Student: The target is iron-regulated surface determinant protein A, from Listeriaceae.
Target sequence: STLSDGIYTIPFVAKKANDDSNSSMQNYFNNPAWLKVKNGKKMVAMTVNDNKTVTALKTTLAGTLQDVKVVSEDKDANTRIVEFEVEDLNQPLAAHVNYEAPFNGSVYKGQADFRYVFDTAK
Starting nanobody, numbered straight along the chain: EVQLLESGGGLVQAGDSLRLSCAASGRTKRIYTMGWFRQAPGKEREFVAAIISTVNSWYYADSVKGRFTISRDNAKNTVYLQMNSLKPEDTAIYYCAAVTPKKGIKISSPDSWKYWGQGTQVTVSS

A model of the two together, with the target as the first chain:
Amino acid sequence: STLSDGIYTIPFVAKKANDDSNSSMQNYFNNPAWLKVKNGKKMVAMTVNDNKTVTALKTTLAGTLQDVKVVSEDKDANTRIVEFEVEDLNQPLAAHVNYEAPFNGSVYKGQADFRYVFDTAK
Amino acid sequence: EVQLLESGGGLVQAGDSLRLSCAASGRTKRIYTMGWFRQAPGKEREFVAAIISTVNSWYYADSVKGRFTISRDNAKNTVYLQMNSLKPEDTAIYYCAAVTPKKGIKISSPDSWKYWGQGTQVTVSS
Repeated sequence: STLSDGIYTIPFVAKKANDDSNSSMQNYFNNPAWLKVKNGKKMVAMTVNDNKTVTALKTTLAGTLQDVKVVSEDKDANTRIVEFEVEDLNQPLAAHVNYEAPFNGSVYKGQADFRYVFDTAK
Repeated sequence: EVQLLESGGGLVQAGDSLRLSCAASGRTKRIYTMGWFRQAPGKEREFVAAIISTVNSWYYADSVKGRFTISRDNAKNTVYLQMNSLKPEDTAIYYCAAVTPKKGIKISSPDSWKYWGQGTQVTVSS
């Protein structure tokens, strides 16, 4: 069904790309997220709570992964706020992350696919 | 229950800044979502900003984005609204609001909020 225009809080789970288990990426995003609905368009905003580790984030729009919009960054708190469109809140949303972590004086670089699953229940 | 008390309103000129405060008292331990609404004469009460303190997250209405900043001092159970670059269109009674945690809620609807302050007047002259 169609949500009315407005601003909502929306809980979500980060799931692994290929099965129904939770992804460790869940720990890098504050929950719930924000959802703005305007004329049928659904924009999700959320906090990435480890700005240094999560170096890039993409979500699927029109079948392709796209960089999320960075709305703001707080280097002192090590966070950033990102925004992306969601076409269908009732379908898992494919996402991609690049990350870096310190490892014995070096930097380990990685990437992963995962899915956002939004909770639209009341 | 929970009582909310706003302060910091006043009469200012366009371009000025004001900082509103909202002190929460009573059974506040489960109050994680607080926010500000405003009501101009002849208009409906409209959403301004919200903060969810447990996850350090906030959201602004488009009309105030970039000019207003919401923050919370958890030790004092007080939420602030720093209002910069004020315009005559910002003239309104500003209301503090609070709600207990729920799954998804329509945060922009006044009906979703349980606790309300009595309001503080902000008047911005040209």
The structures and binding effects discussed here are plausible, but all are computed and none is measured.

Student: I'd be much obliged if you could tell me whether W58->S, in CDR2, improves the affinity of this binder for the target.

Tutor: No, predicted affinity is steady, so the template stays as it is. In the template, the binder's W58 makes a backbone hydrogen bond to the target's W34 and rests its side chain against the target's I81. S58 only grazes W34, and a backbone hydrogen bond from the binder's V55 to the target's N30 disappears too. The large aromatic ring probably contributes little at this spot, since a small polar residue does about as well.

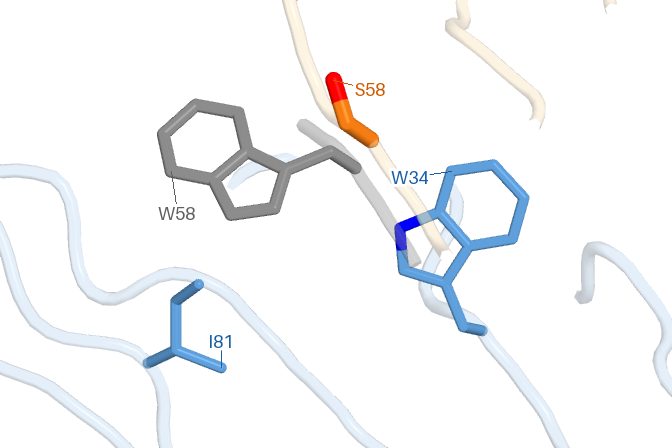
Close-up of W58->S, with the old side chain in gray, the new one in orange and the target's W34 and I81 in blue. Each close-up shows one of several predicted models, with close polar atoms joined by dashes; a bond that most other predictions lack is treated as absent in the text.

Student: Please excuse the basic question, but what does V55->I, also in CDR2, do to affinity for the target?

Tutor: It reduces it, and by a large margin in the predictions, so the template is unchanged. V55 lies against the target's N30 and bonds to it through its backbone. I55 keeps the side-chain contact but loses that hydrogen bond, and the binder's W58 loses its backbone bond to the target's W34. Those same two bonds vanish in the previous step at no predicted cost, so they don't explain the drop. Perhaps the slightly larger isoleucine fits poorly here.

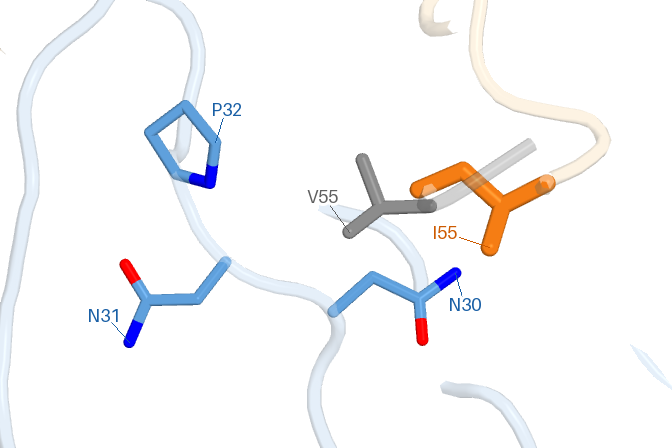
Close-up of V55->I with the target's N30, N31 and P32.

Student: Is binding impaired by W58->Y + K103->Y, one substitution in CDR2 and one in CDR3?

Tutor: Yes, it is predicted to be plainly impaired, and the template stands. Y58 only brushes the target's W34. K103 starts with a backbone hydrogen bond to the target's T9, while Y103 swaps that for contacts with the target's L3, I10, L89 and T120. Meanwhile the binder's F47 leaves the target's I7, A50 leaves W34, and V55 loses its bond to N30. The bulky new tyrosine at 103 may win its contacts at the expense of those elsewhere, but the two substitutions come together, so neither can be blamed alone.

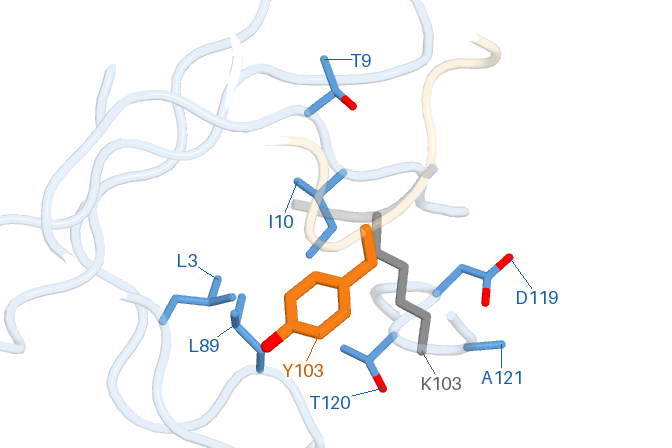
Close-up of K103->Y, the old binder laid onto the new pose, with target residues including L3, T9, I10, L89 and T120.

Student: Gain, loss or no change from Y59->F in CDR2?

Tutor: Loss, and a large one by prediction; the template does not move. Y59 sits against the target's I7, W34 and A45. F59 still reaches I7 and W34 but not A45. Around it, the binder's A50 and S57 lose their contacts with the target's W34, a hydrogen bond in the case of S57, and V55 loses its bond to N30. The binder's K65 also ends up near the target's K36, like charge beside like charge. Phenylalanine is tyrosine without its hydroxyl, so this position may need some polarity in its side chain.

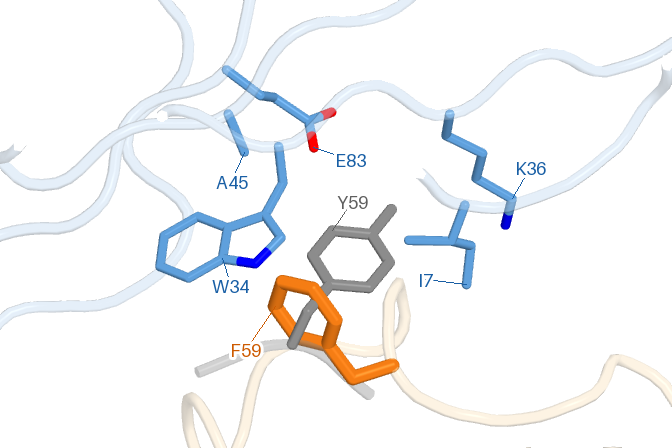
Close-up of Y59->F with the target's I7, W34, K36, A45 and E83.

Student: Answer with up, down, or flat: how does the K103->G + K106->Q variant, both in CDR3, affect binding?

Tutor: Down, far down in the predictions, and the template is kept. G103 gives up the backbone bond to the target's T9, although the neighboring G104 gains a backbone pairing with that residue. K106 uses its side chain to bond to the target's S4 and to the backbone of D5, and it lies against Y8. Q106 keeps everything but the S4 bond. The pair also removes two positive charges near the acidic D5, which may matter, though the two effects can't be separated.

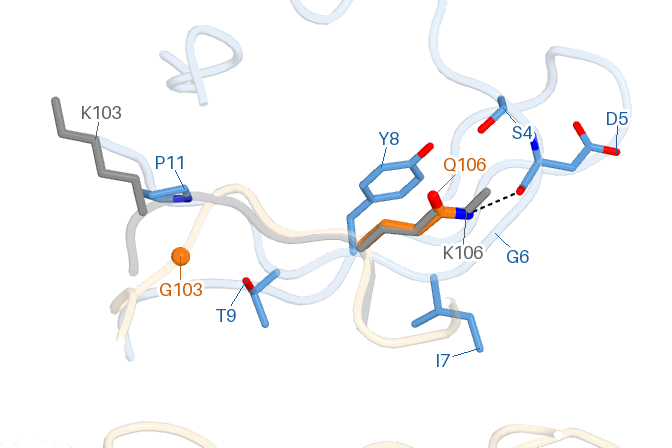
Close-up of K103->G + K106->Q with target residues including S4, D5, Y8 and T9.

Student: I'd be much obliged if you could tell me whether W58->S + P101->N, in CDR2 and CDR3, improves the affinity of this binder for the target.

Tutor: Yes, affinity is predicted to improve clearly, and this pair becomes the new template. The contacts don't say why. S58 again just grazes the target's W34, the V55 bond to N30 is lost again, and residue 101 has no steady contact with the target either as proline or as asparagine. W58->S alone is flat in the first step, so the gain seems to depend on P101->N, alone or in combination. It may act through the shape of the CDR3 loop, as proline is rigid and asparagine is not.

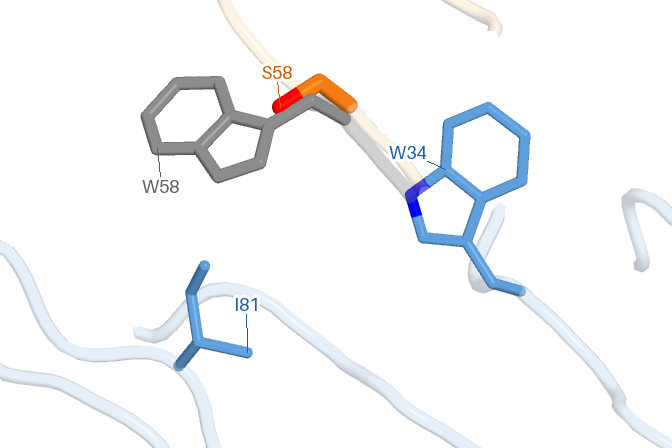
Close-up of W58->S, from the variant that also carries P101->N, with the target's W34 and I81.

Student: Please excuse the basic question, but what does I51->F in CDR2 do to affinity for the target?

Tutor: It is expected to reduce it, plainly though not drastically, so the template holds. Neither I51 nor F51 steadily touches the target, yet the whole binder settles differently. The binder's T54 gains contacts with the target's N31 and P32, while F47 leaves I7, A50 leaves W34 and I52 leaves P32. A bulky aromatic ring probably disturbs the loop from behind.

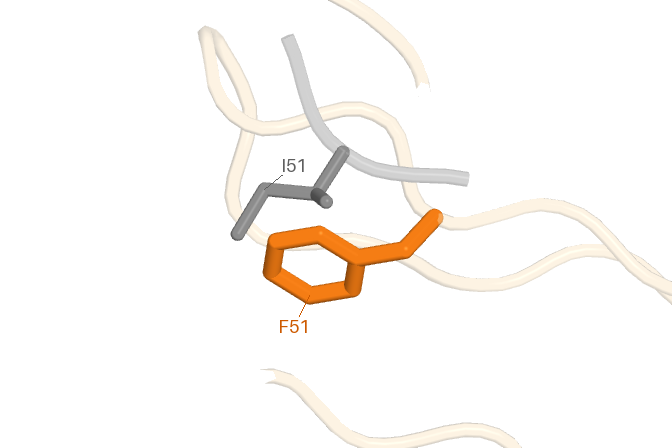
Close-up of I51->F, where no target residue is close enough to be drawn.

Student: Is binding impaired by I107->V in CDR3?

Tutor: Not at all; it's predicted to be clearly enhanced, and V107 joins the template. The backbone pairing with the target's I7 survives, as do the side-chain contacts with I7 and W34. Contact with the target's Y8 is lost, while the binder's I52 gains one with T9. Valine is a slightly smaller nonpolar residue, and it may simply fit better against I7 and W34.

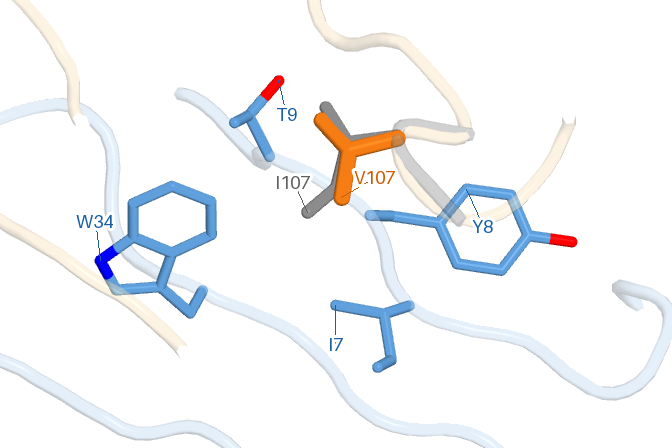
Close-up of I107->V with the target's I7, Y8, T9 and W34.

Student: Gain, loss or no change from Y59->N in CDR2?

Tutor: No change to speak of, by prediction, so the template remains. Both Y59 and N59 lie against the target's I7 and W34. Phenylalanine does badly here in an earlier template, while asparagine holds level. That fits the idea that a polar side chain matters more than an aromatic one.

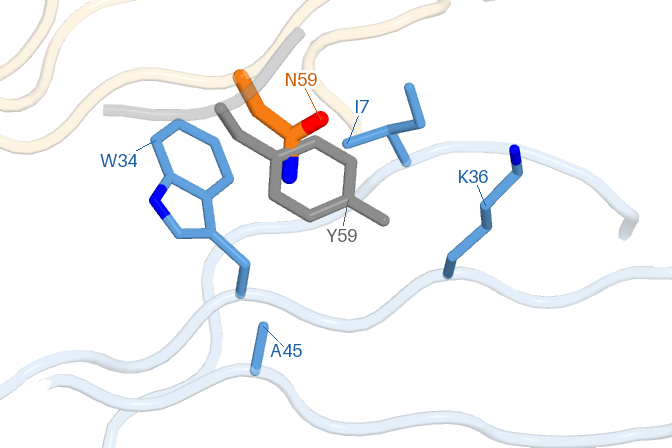
Close-up of Y59->N with the target's I7, W34, K36 and A45.

Student: Answer with up, down, or flat: how does the Y32->H + S57->N variant, in CDR1 and CDR2, affect binding?

Tutor: Flat, according to the predictions, and the template is retained. Y32 has only a light touch on the target's N31 and P32, and H32 has no steady contact at all. S57 hydrogen-bonds to the target's W34. N57 keeps that bond, adds one from its side chain to the backbone of P32, and lies against W34. The extra contacts bring no predicted benefit, perhaps because the original serine already supplies the polar group that counts.

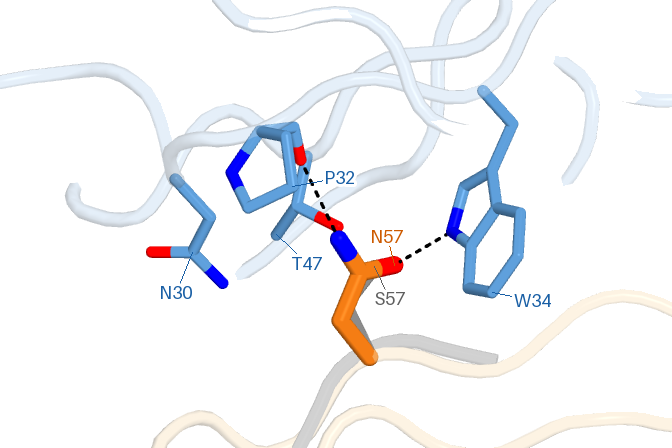
Close-up of S57->N, from the variant that also carries Y32->H, with the target's N30, P32, W34 and T47.

Student: I'd be much obliged if you could tell me whether I51->M + S108->L, in CDR2 and CDR3, improves the affinity of this binder for the target.

Tutor: No, predicted affinity drops a long way, and the template is untouched. S108 lies against the target's G6 and I7, pairs with I7 through its backbone, and bonds to the backbone of I7 with its side chain. L108 keeps only the contact with I7, having no polar group to replace that side-chain bond. M51 merely grazes the target's W34. New contacts from the binder's K103 to K122 and V107 to Y8 don't make up for it, and F47, A50 and D62 lose theirs, including D62's salt bridge with the target's K36. How the two substitutions share the blame is unknown.

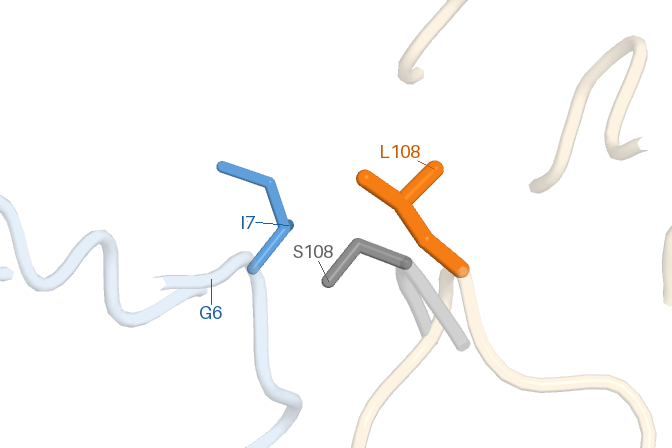
Close-up of S108->L, from the variant that also carries I51->M, with the target's G6 and I7.

Student: Please excuse the basic question, but what does Y32->R in CDR1 do to affinity for the target?

Tutor: It leaves it alone, as far as the predictions show, and the template carries on as before. Y32's slight touch on the target's N31 and P32 goes, and R32 makes no steady contact. With so little at stake here, even a positive charge seems to be tolerated.

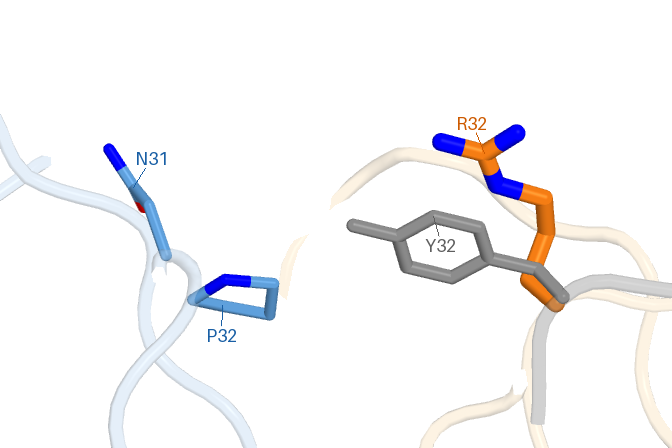
Close-up of Y32->R with the target's N31 and P32.

Student: Is binding impaired by Y32->F + S108->G, in CDR1 and CDR3?

Tutor: Yes, it is modelled as plainly impaired, so the template is still the one with V107. F32 sits more firmly against the target's P32, but G108 only skims I7, losing S108's hydrogen bonds and its contact with G6. The binder's F47, A50 and D62 also lose their contacts with the target's I7, W34 and K36. Glycine has no side chain to bond with, which may explain part of the loss, though the pair can't be split.

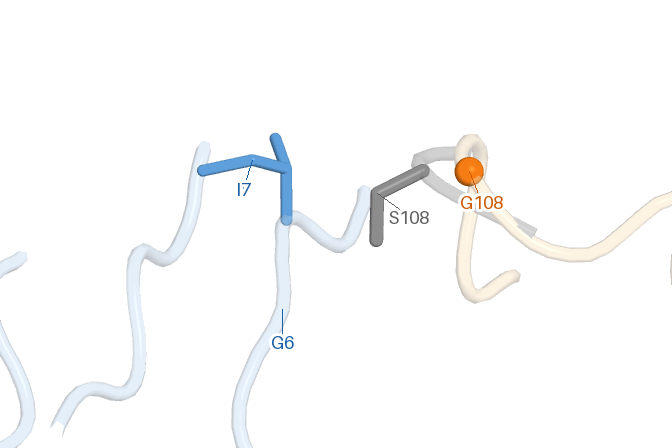
Close-up of S108->G, from the variant that also carries Y32->F, with the target's G6 and I7.

Student: Gain, loss or no change from G104->M in CDR3?

Tutor: A clear gain, by prediction, and M104 enters the template. G104 only skims the target's T9, P11, A121 and K122. M104 lies against Y8, I10, T120 and K122, and its backbone pairs with A121. Nearby, the binder's K103 now rests against A121 and I105 against T9. Glycine offers no side chain, so the likely benefit is the nonpolar surface that methionine adds.

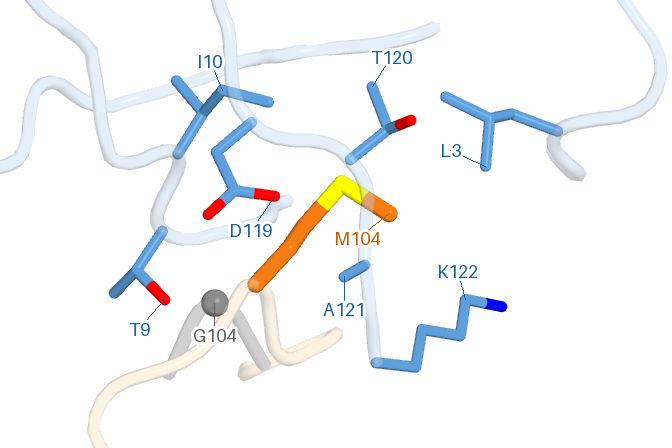
Close-up of G104->M with target residues including I10, T120, A121 and K122.

Student: Answer with up, down, or flat: how does the I51->L variant, in CDR2, affect binding?

Tutor: Flat in the predictions, and the template is kept. I51 grazes the target's W34 at most, and L51 has no steady contact. Leucine is nonpolar and about the same size as isoleucine, so it probably fills the same space, unlike the bulkier phenylalanine.

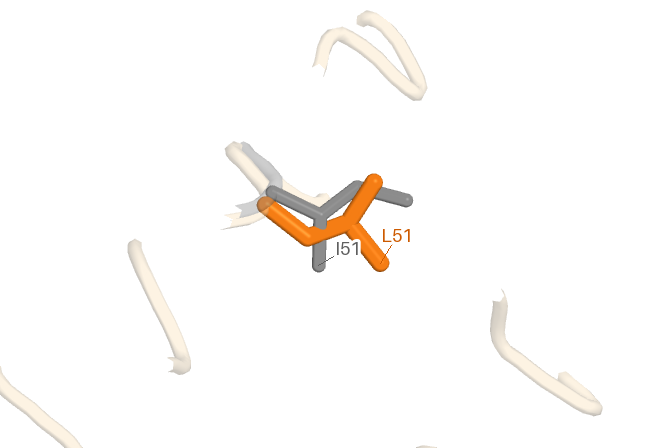
Close-up of I51->L, where no target residue is close enough to be drawn.

Student: I'd be much obliged if you could tell me whether K106->N + V107->L, both in CDR3, improves the affinity of this binder for the target.

Tutor: No, affinity is predicted to drop sharply, and the template stays put. N106 keeps the bonds to the target's S4 and the backbone of D5, and the contact with Y8, but not lysine's positive charge. L107 keeps its backbone pairing with I7 and its contact with W34, yet its side chain no longer rests against I7. Beside them, the binder's I105 loses one of its backbone bonds to T9 and its side-chain contact there, and S108 loses its packing against I7. Leucine's different shape may unsettle this stretch, but the lost charge could matter as well.

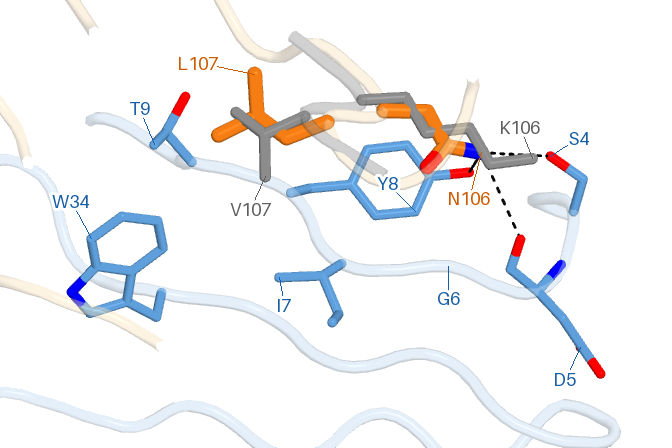
Close-up of K106->N + V107->L with target residues including S4, D5, I7, Y8 and W34.

Student: Please excuse the basic question, but what does S57->T in CDR2 do to affinity for the target?

Tutor: It is predicted to leave it alone, so the template does not change. T57 keeps the hydrogen bond to the target's W34 and adds a contact with N30. Threonine has the same hydroxyl as serine, which probably explains why so little changes.

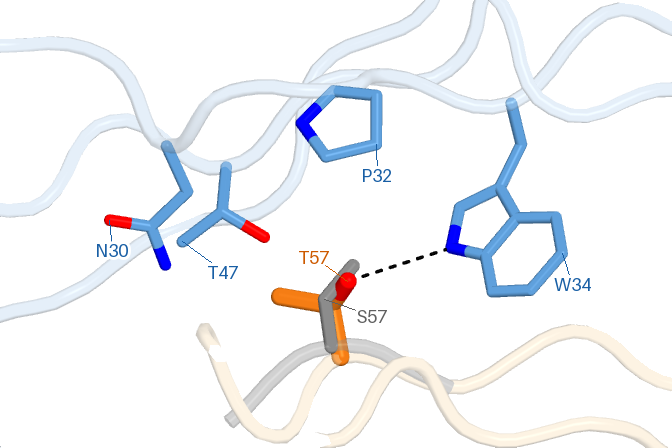
Close-up of S57->T with the target's N30, P32, W34 and T47.

Student: Which design is the overall best, then?

Tutor: It is the template from the G104->M step, carrying W58->S, P101->N, I107->V and G104->M. It is predicted to bind far better than the starting nanobody, with a confidently modelled interface.
Final sequence: EVQLLESGGGLVQAGDSLRLSCAASGRTKRIYTMGWFRQAPGKEREFVAAIISTVNSSYYADSVKGRFTISRDNAKNTVYLQMNSLKPEDTAIYYCAAVTNKKMIKVSSPDSWKYWGQGTQVTVSS

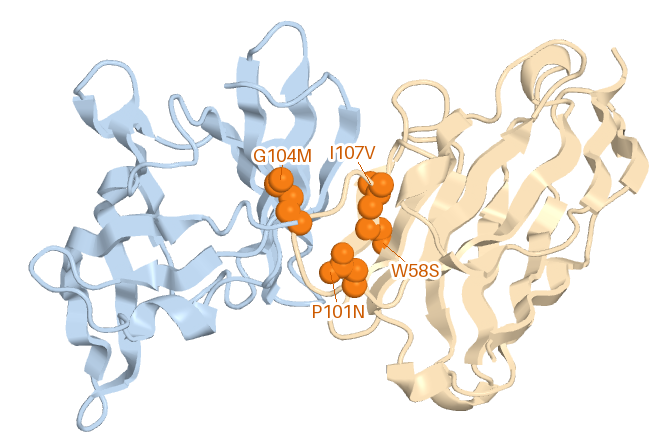
The whole final complex, target in pale blue and binder in pale orange, with the side chains that differ from the start as orange spheres.

Student: What does this target want from a binder?

Tutor: The predictions favor a CDR3 that runs along the target's I7 to T9, with the backbones of the binder's I105, V107 and S108 pairing there. Position 107 favors valine over isoleucine, and leucine appears only in a losing pair. Position 104 favors a nonpolar side chain such as methionine, which reaches the target's Y8, I10 and T120, over bare glycine.

Lysine at 106 and serine at 108 look worth keeping, one long and positively charged, the other small and able to hydrogen-bond. Every replacement tried at either position loses, but always alongside another substitution, so that advice is tentative. The same doubt covers K103, where tyrosine and glycine both sit in losing pairs.

In CDR2, the predictions favor a polar residue at 59, where tyrosine and asparagine serve but phenylalanine does not, and a hydrogen-bonding one at 57, where serine, threonine and asparagine all reach the target's W34. They favor valine over isoleucine at 55, and isoleucine or leucine over phenylalanine at 51. Tryptophan at 58 is dispensable, and position 32 is forgiving, at least toward arginine. Asparagine at 101 belongs to a winning pair, for reasons the contacts don't show.

The binder's F47, A50, I52 and D62 also touch the target, but no substitution tests them. What to avoid, then, is extra bulk at 51 or 55, a purely nonpolar ring at 59, and, more tentatively, the loss of lysine at 106 or serine at 108.